The target is an AfsR/SARP family transcriptional regulator from Micromonospora.

Target sequence, possibly a single domain: MGTPKQQLVLVMLALHGGRVVTTDALVDELWPEQPPRSAVANVRTYAGNLRRAFERQNGPTIVRLPGGYRIDLTDE

Starting nanobody, numbered sequentially along the chain: QVQLQESGGGLVQAGGSLRLSCAASGNTFSILGVGWYRQAPGKEREFVAGIGSLVTLYADSVKGRFTISRDNAKNTVYLQMNSLKPEDTAVYYCAAIVLPGLRTYWGQGTQVTVSS

Folding the sequences together gives this model.
């Protein structure tokens, strides 16, 4: 499911399913010490790639919101 | 399909420790990650800690006190809870996120009660 950083985004969103994960929280986890100048844009790209991959598989929805992202998961 | 069984809850005094276990069975090779969540009476369920192949995550309220780990041979995820406080009192649930569709499977919950 993509690069290691993209997989980390997926795990964070999935573990907080139904709740918003802020862009700042994603950036902090992906780059704990020194995020690149492009960190926010990179997170948007990772989330976009995941959203498109799930759309192709009829998977869960990733919603972009002001300040963060949410994934809506199906319970058991 | 995945089934989860929590264990290890109980009554403990403030400052004490407990270790919770989340044993998974069924199609465990498809698990992307496992999370621990807790719900106190009258409150919403909140994230506590989570583990995936490349990452561990903690809620700010438990960092430094709780440690999540995994024993792949036993298909079991552990939550070591140290320096427990009365505000940690809750029912603790584990949940597994399964590929491909990211379907979520929940355990039944285990009560943790921390007395002062």
């Amino acid at each position: 499911m993509g690069t290691p950083k993209q997989q980390l985004v997926l795990v964070m969103l999935a573990l907080h399913g139904g709740r918003v994960v802020t862009t700042d929280a994603l950036v902090d986890e992906l780059w704990p010490e020194q995020p690149p100048r492009s960190a926010v844009a990179n997170v948007r790209t990772y989330a976009g790639n995941l959203r498109r991959a799930f759309e192709r598989q009829n998977g869960p929805t990733i919603v972009r919101l002001p300040g963060g992202y949410r994934i809506d998961l199906t319970d058991e | 399909q995945v089934q989860l069984q929590e264990s290890g809850g109980g009554l403990v005094q403030a400052g004490g420790s407990l270790r919770l276990s989340c044993a998974a069975s069924g199609n465990t090779f498809s698990i992307l990650g496992v999370g621990w969540y807790r719900q106190a009476p009258g409150k919403e369920r909140e994230f506590v800690a989570g583990i995936g192949s490349l990452v561990t995550l903690y809620a700010d309220s438990v960092k430094g006190r709780f440690t999540i780990s995994r024993d792949n041979a036993k298909n079991t995820v552990y939550l070591q809870m140290n320096s427990l406080k009365p505000e940690d009192t809750a029912v603790y649930y584990c949940a597994a996120i399964v590929l491909p569709g990211l379907r979520t499977y929940w355990g039944q919950g285990t009560q943790v009660t921390v007395s002062s």

All structures and binding changes described here are computed predictions, not measurements.

The first trial makes the mutation Val34→Thr in CDR1 of the binder, where valine only grazes target Leu15. The complex is predicted to form about as readily as with the parent, here the starting design. Threonine has a similar shape and keeps the same marginal contact, so its hydroxyl seems to make little difference. The parent is retained.

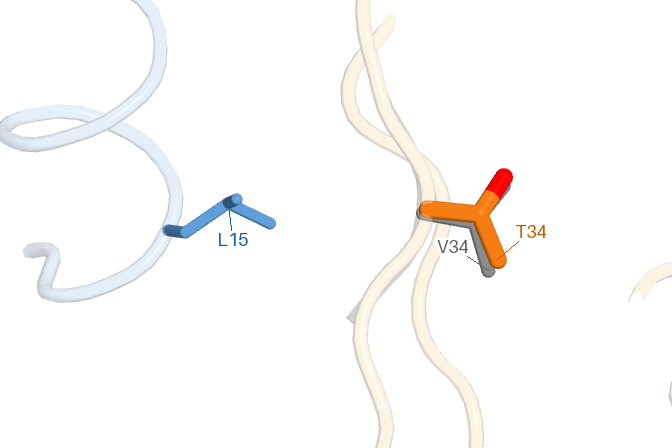
Val34→Thr beside target Leu15, with the old side chain in gray, the new one in orange and target residues in blue. The close-ups each come from a single predicted structure, whose polar contacts are dashed; the text counts only contacts that most of the models share.

Val55→Ala shortens a CDR2 side chain that rests against target Leu8 and Val11. Predicted affinity decreases relative to the parent, and the mutation is dropped. The variant has no reliable modelled pose, but alanine is probably too small to cover these two hydrophobic helix residues.

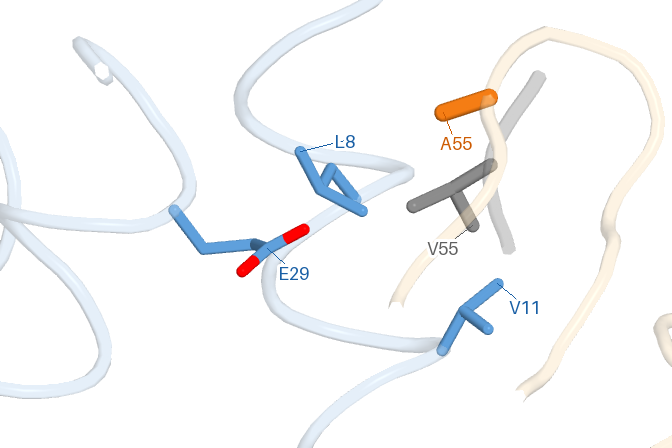
Val55→Ala with target Leu8, Val11 and Glu29.

Phe29→Ser replaces a CDR1 aromatic residue that has no consistent contact with the target. In the model, the variant binds about as favorably as the parent, which is kept. Serine makes no lasting contact either, suggesting that this position lies outside the interface.

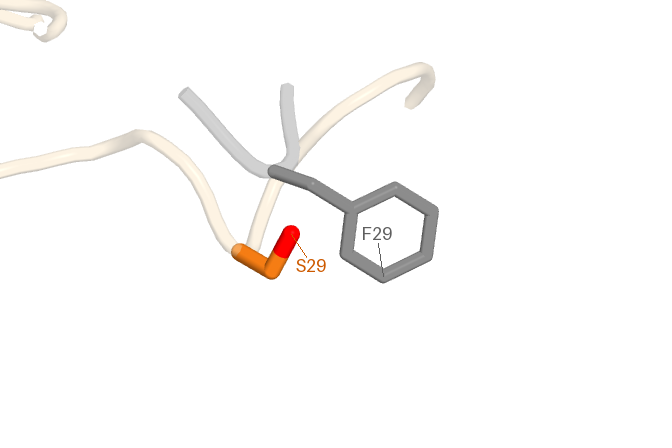
Phe29→Ser, with no target residue near enough to be drawn.

Leu57→Trp enlarges a CDR2 residue that lies against target Met12 and Glu29. The mutation leaves the binder's predicted hold on the target looser and is discarded. No dependable pose emerges, so the cause is uncertain, but the rigid indole may be too bulky for a space that suits leucine.

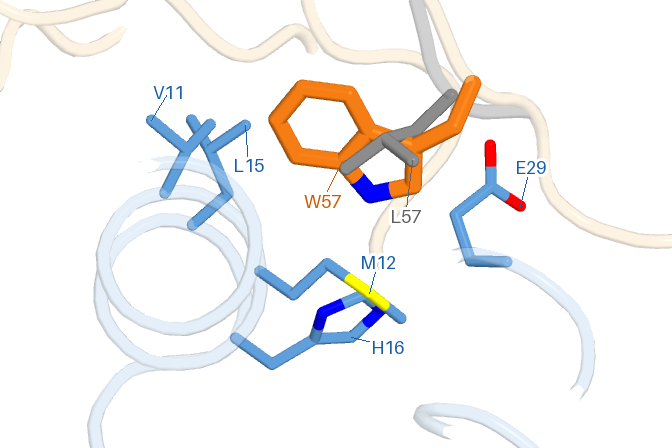
Leu57→Trp, overlaid on the parent's pose, with target Val11, Met12, Leu15, His16 and Glu29.

Gly35→Trp adds a large side chain in CDR1, where glycine lightly touches target Leu15. The change is predicted to be strongly destabilizing for binding, and the parent stands. The variant cannot be placed on the target with confidence. Glycine probably leaves room for Leu15 to approach the binder, and tryptophan would occupy that room.

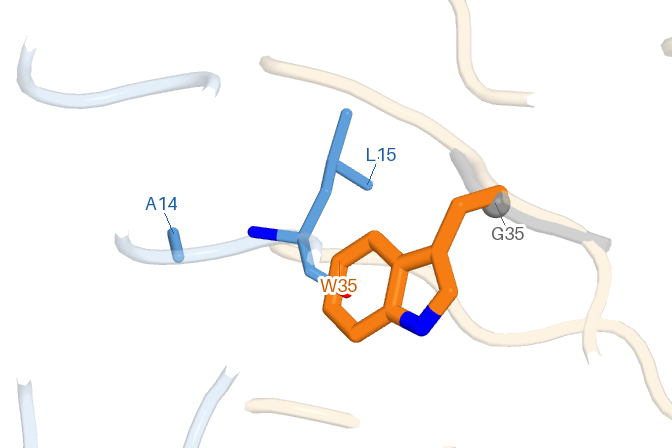
Gly35→Trp, overlaid on the parent's pose, with target Ala14 and Leu15.

Leu32→Gly removes a CDR1 side chain that packs against target Leu10 and Val11. The modelled binder appears to bind much less tightly, so leucine stays. Although the variant yields no trustworthy pose, the likely cost is the loss of nonpolar contact with this helix, which glycine cannot supply.

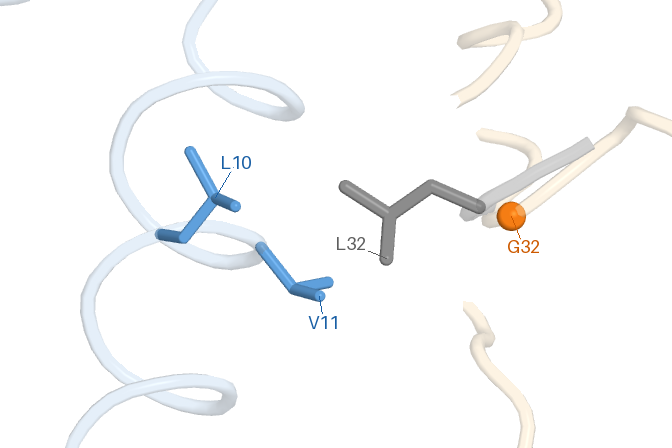
Leu32→Gly with target Leu10 and Val11.

Gly101→Asn alters a CDR3 position in faint contact with target Pro60. Upon this mutation, the complex is predicted to form more readily, and the variant becomes the parent. Asparagine brushes Gln57 as well as Pro60, but such light contacts do not explain the gain well. Replacing a flexible glycine may help steady the loop.

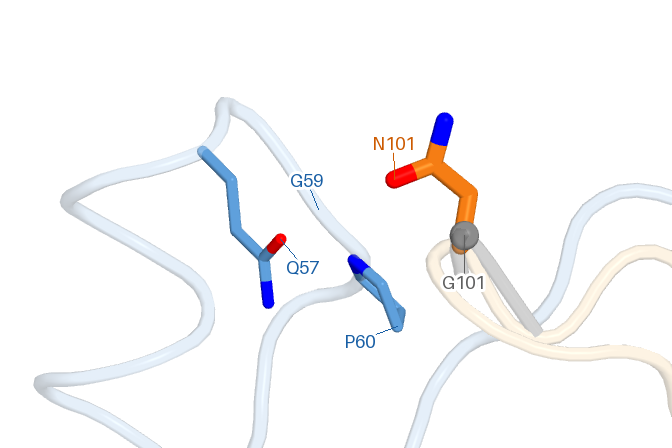
Gly101→Asn with target Gln57, Gly59 and Pro60.

Val34→Thr is next made in the parent carrying Asn101, where the CDR1 valine still just reaches target Leu15. Predicted affinity roughly matches that of the parent, and the mutation is not adopted. Threonine again preserves the slight contact, so either small branched residue seems acceptable in both backgrounds.

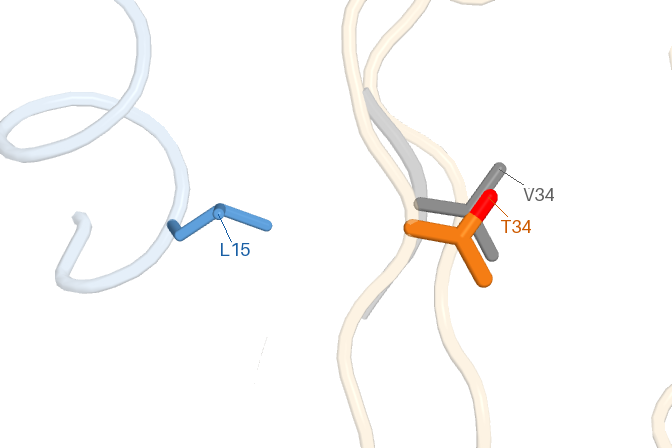
Val34→Thr in the Asn101 background, with target Leu15.

Asn101→His exchanges the CDR3 residue that skims target Gln57 and Pro60. The histidine variant is computed to bind about as favorably as the parent, and asparagine remains. Histidine makes the same two light contacts, which suggests that the earlier gain does not depend on chemistry unique to asparagine.

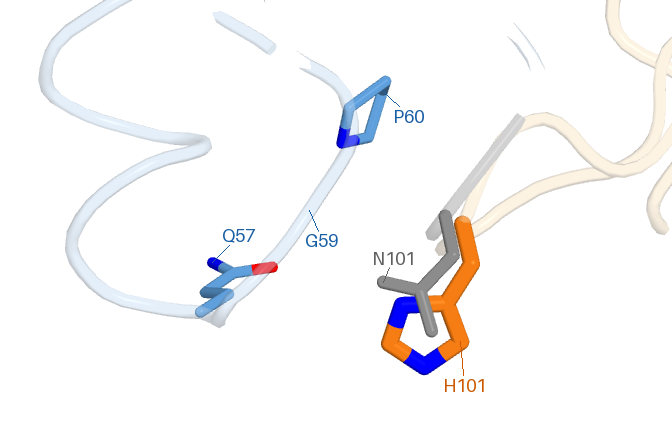
Asn101→His with target Gln57, Gly59 and Pro60.

Gly52→Ser introduces a small side chain in CDR2, where glycine makes only glancing contact with target Val11. The predicted hold on the target is tighter, and Ser52 joins Asn101 in the parent. Serine now packs against Val11. Nearby, binder Leu54 gains contact with target Gln7, while binder Val55 loses its contact with Val11. Serine plausibly fills a small gap and lets the loop settle differently along the helix.

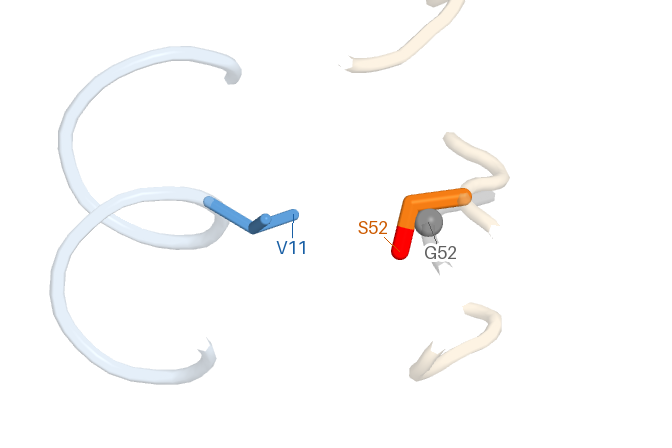
Gly52→Ser with target Val11.

Gly50→Pro changes another CDR2 glycine, this one at the edge of contact with target Leu15. The computed effect on binding is strongly destabilizing, and the mutation is rejected. No convincing pose is obtained. Proline restricts the backbone and lacks an amide hydrogen, so it may distort the strand leading into the loop, or its ring may crowd Leu15.

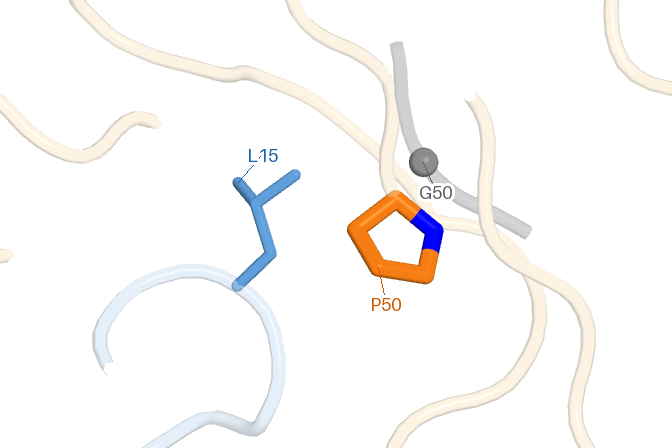
Gly50→Pro with target Leu15.

Leu102→Thr places a smaller, more polar residue in CDR3, where leucine nestles among target Phe54, Pro60 and Leu73. With threonine, the binder is expected to bind far less tightly, and the parent is unchanged. Thr102 keeps contact with Pro60 and Leu73 but no longer reaches Phe54. Elsewhere, the backbone hydrogen bond between binder Arg45 and target Arg19 disappears. Threonine probably underfills this hydrophobic pocket.

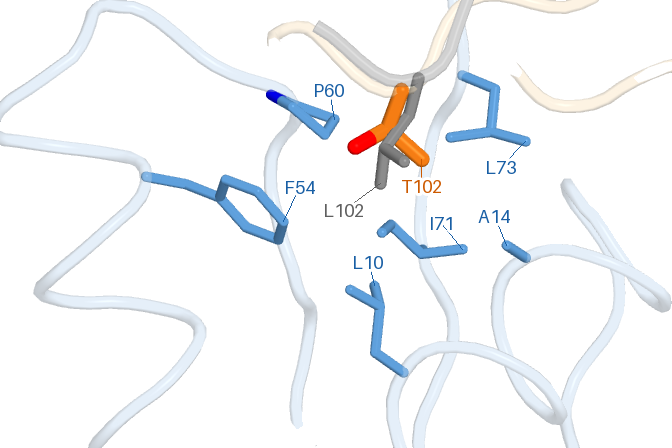
Leu102→Thr with target Leu10, Ala14, Phe54, Pro60, Ile71 and Leu73.

Leu102→Ser substitutes the same leucine, again starting from its contacts with target Phe54, Pro60 and Leu73. The complex is predicted to form much less readily, and leucine is retained. Serine touches only Pro60. Together, the two variants imply that the pocket needs the length and nonpolar surface that leucine provides.

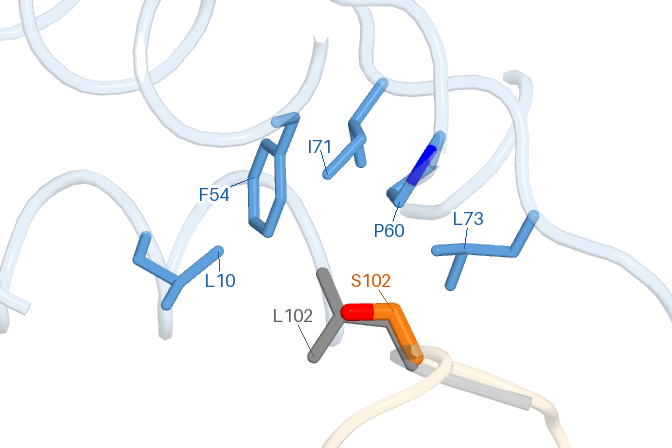
Leu102→Ser with target Leu10, Phe54, Pro60, Ile71 and Leu73.

Thr104→Arg lengthens a CDR3 residue whose backbone forms hydrogen bonds with the backbone of target Thr74 and Glu76. Predicted affinity increases greatly, and the mutation is carried into the parent. Arginine preserves the backbone pairing, packs along Leu73 and Asp75, forms a salt bridge with Asp75 and donates a hydrogen bond to the backbone of Gly17. Binder Arg103 also gains contact with target Thr74. The long, positively charged side chain seems well matched to this acidic end of the target, linking it to the Gly17 loop.

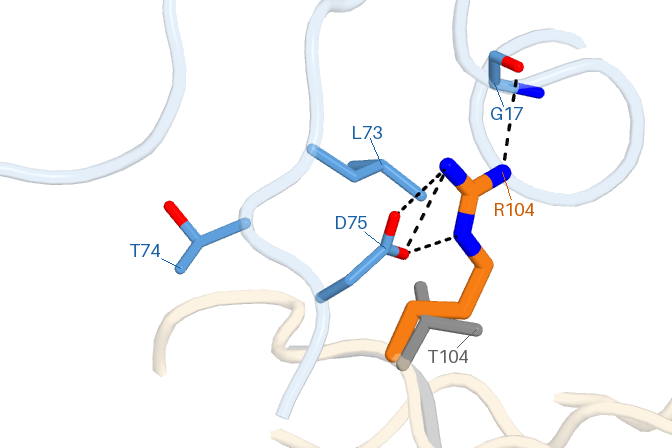
Thr104→Arg with target Gly17, Leu73, Thr74 and Asp75.

Arg104→Lys keeps the positive charge at the position that now engages target Gly17, Leu73 and Asp75 and pairs with the backbone of Thr74 and Glu76. In the model, the variant binds less favorably than the parent, so arginine stays. Lysine retains only the backbone hydrogen bonds. Charge alone is apparently insufficient, probably because arginine's flat guanidinium group, with its several hydrogen bond donors, can serve Asp75 and Gly17 at once.

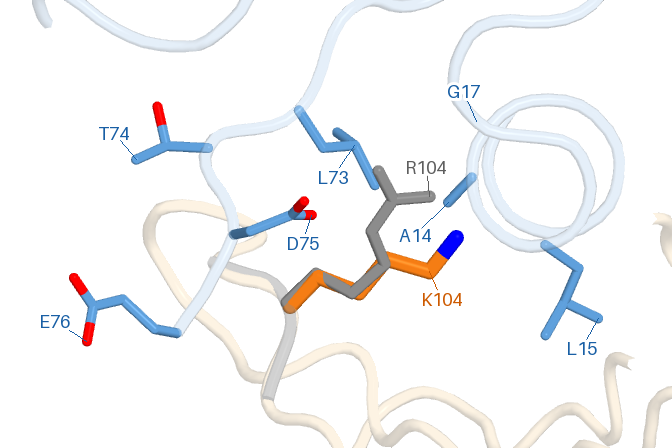
Arg104→Lys with target Ala14, Leu15, Gly17, Leu73, Thr74, Asp75 and Glu76.

Tyr105→Phe removes the hydroxyl from a CDR3 residue that leans on target Glu76. The predicted hold on the target is essentially as it was, and tyrosine is kept. Phenylalanine makes the same contact, so the hydroxyl appears dispensable.

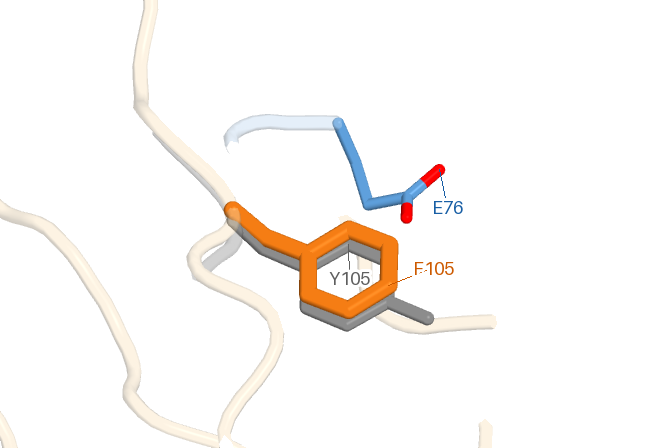
Tyr105→Phe with target Glu76.

The best design overall combines Gly52→Ser, Gly101→Asn and Thr104→Arg. It has a confidently modelled interface and is predicted to bind far better than the starting nanobody.

Final sequence: QVQLQESGGGLVQAGGSLRLSCAASGNTFSILGVGWYRQAPGKEREFVAGISSLVTLYADSVKGRFTISRDNAKNTVYLQMNSLKPEDTAVYYCAAIVLPNLRRYWGQGTQVTVSS

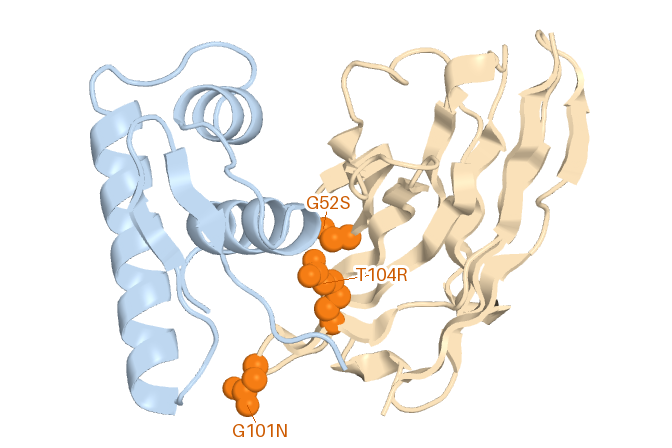
The final complex, with the target in pale blue, the binder in pale orange and the side chains that differ from the start as orange spheres.

The predictions favor a binder that covers the target's helix from Gln7 to His16 with closely fitted, mostly nonpolar side chains. Binder Leu32 lies on Leu10 and Val11, Val55 on Leu8, and Leu57 on Met12, while a small serine at position 52 improves the fit against Val11. Trimming position 32 or 55 is disfavored, as is enlarging position 57 to tryptophan. Near target Leu15, the glycines at binder positions 35 and 50 are preferred to tryptophan and proline, respectively. Framework residues Tyr37 and Phe47 also meet Leu15, and Glu44 and Arg45 engage target Arg19, although none of these four was varied.

In CDR3, the predictions favor leucine at position 102, in the pocket formed by target Leu10, Phe54, Pro60 and Leu73, and short polar residues should be avoided there. Position 104 calls for arginine, which adds contacts with Asp75 and Gly17 to the backbone pairing with Thr74 and Glu76; lysine does not reproduce them. Position 101 does better with asparagine than glycine and accepts histidine equally well, while positions 29, 34 and 105 tolerate the substitutions tried with little predicted change in binding.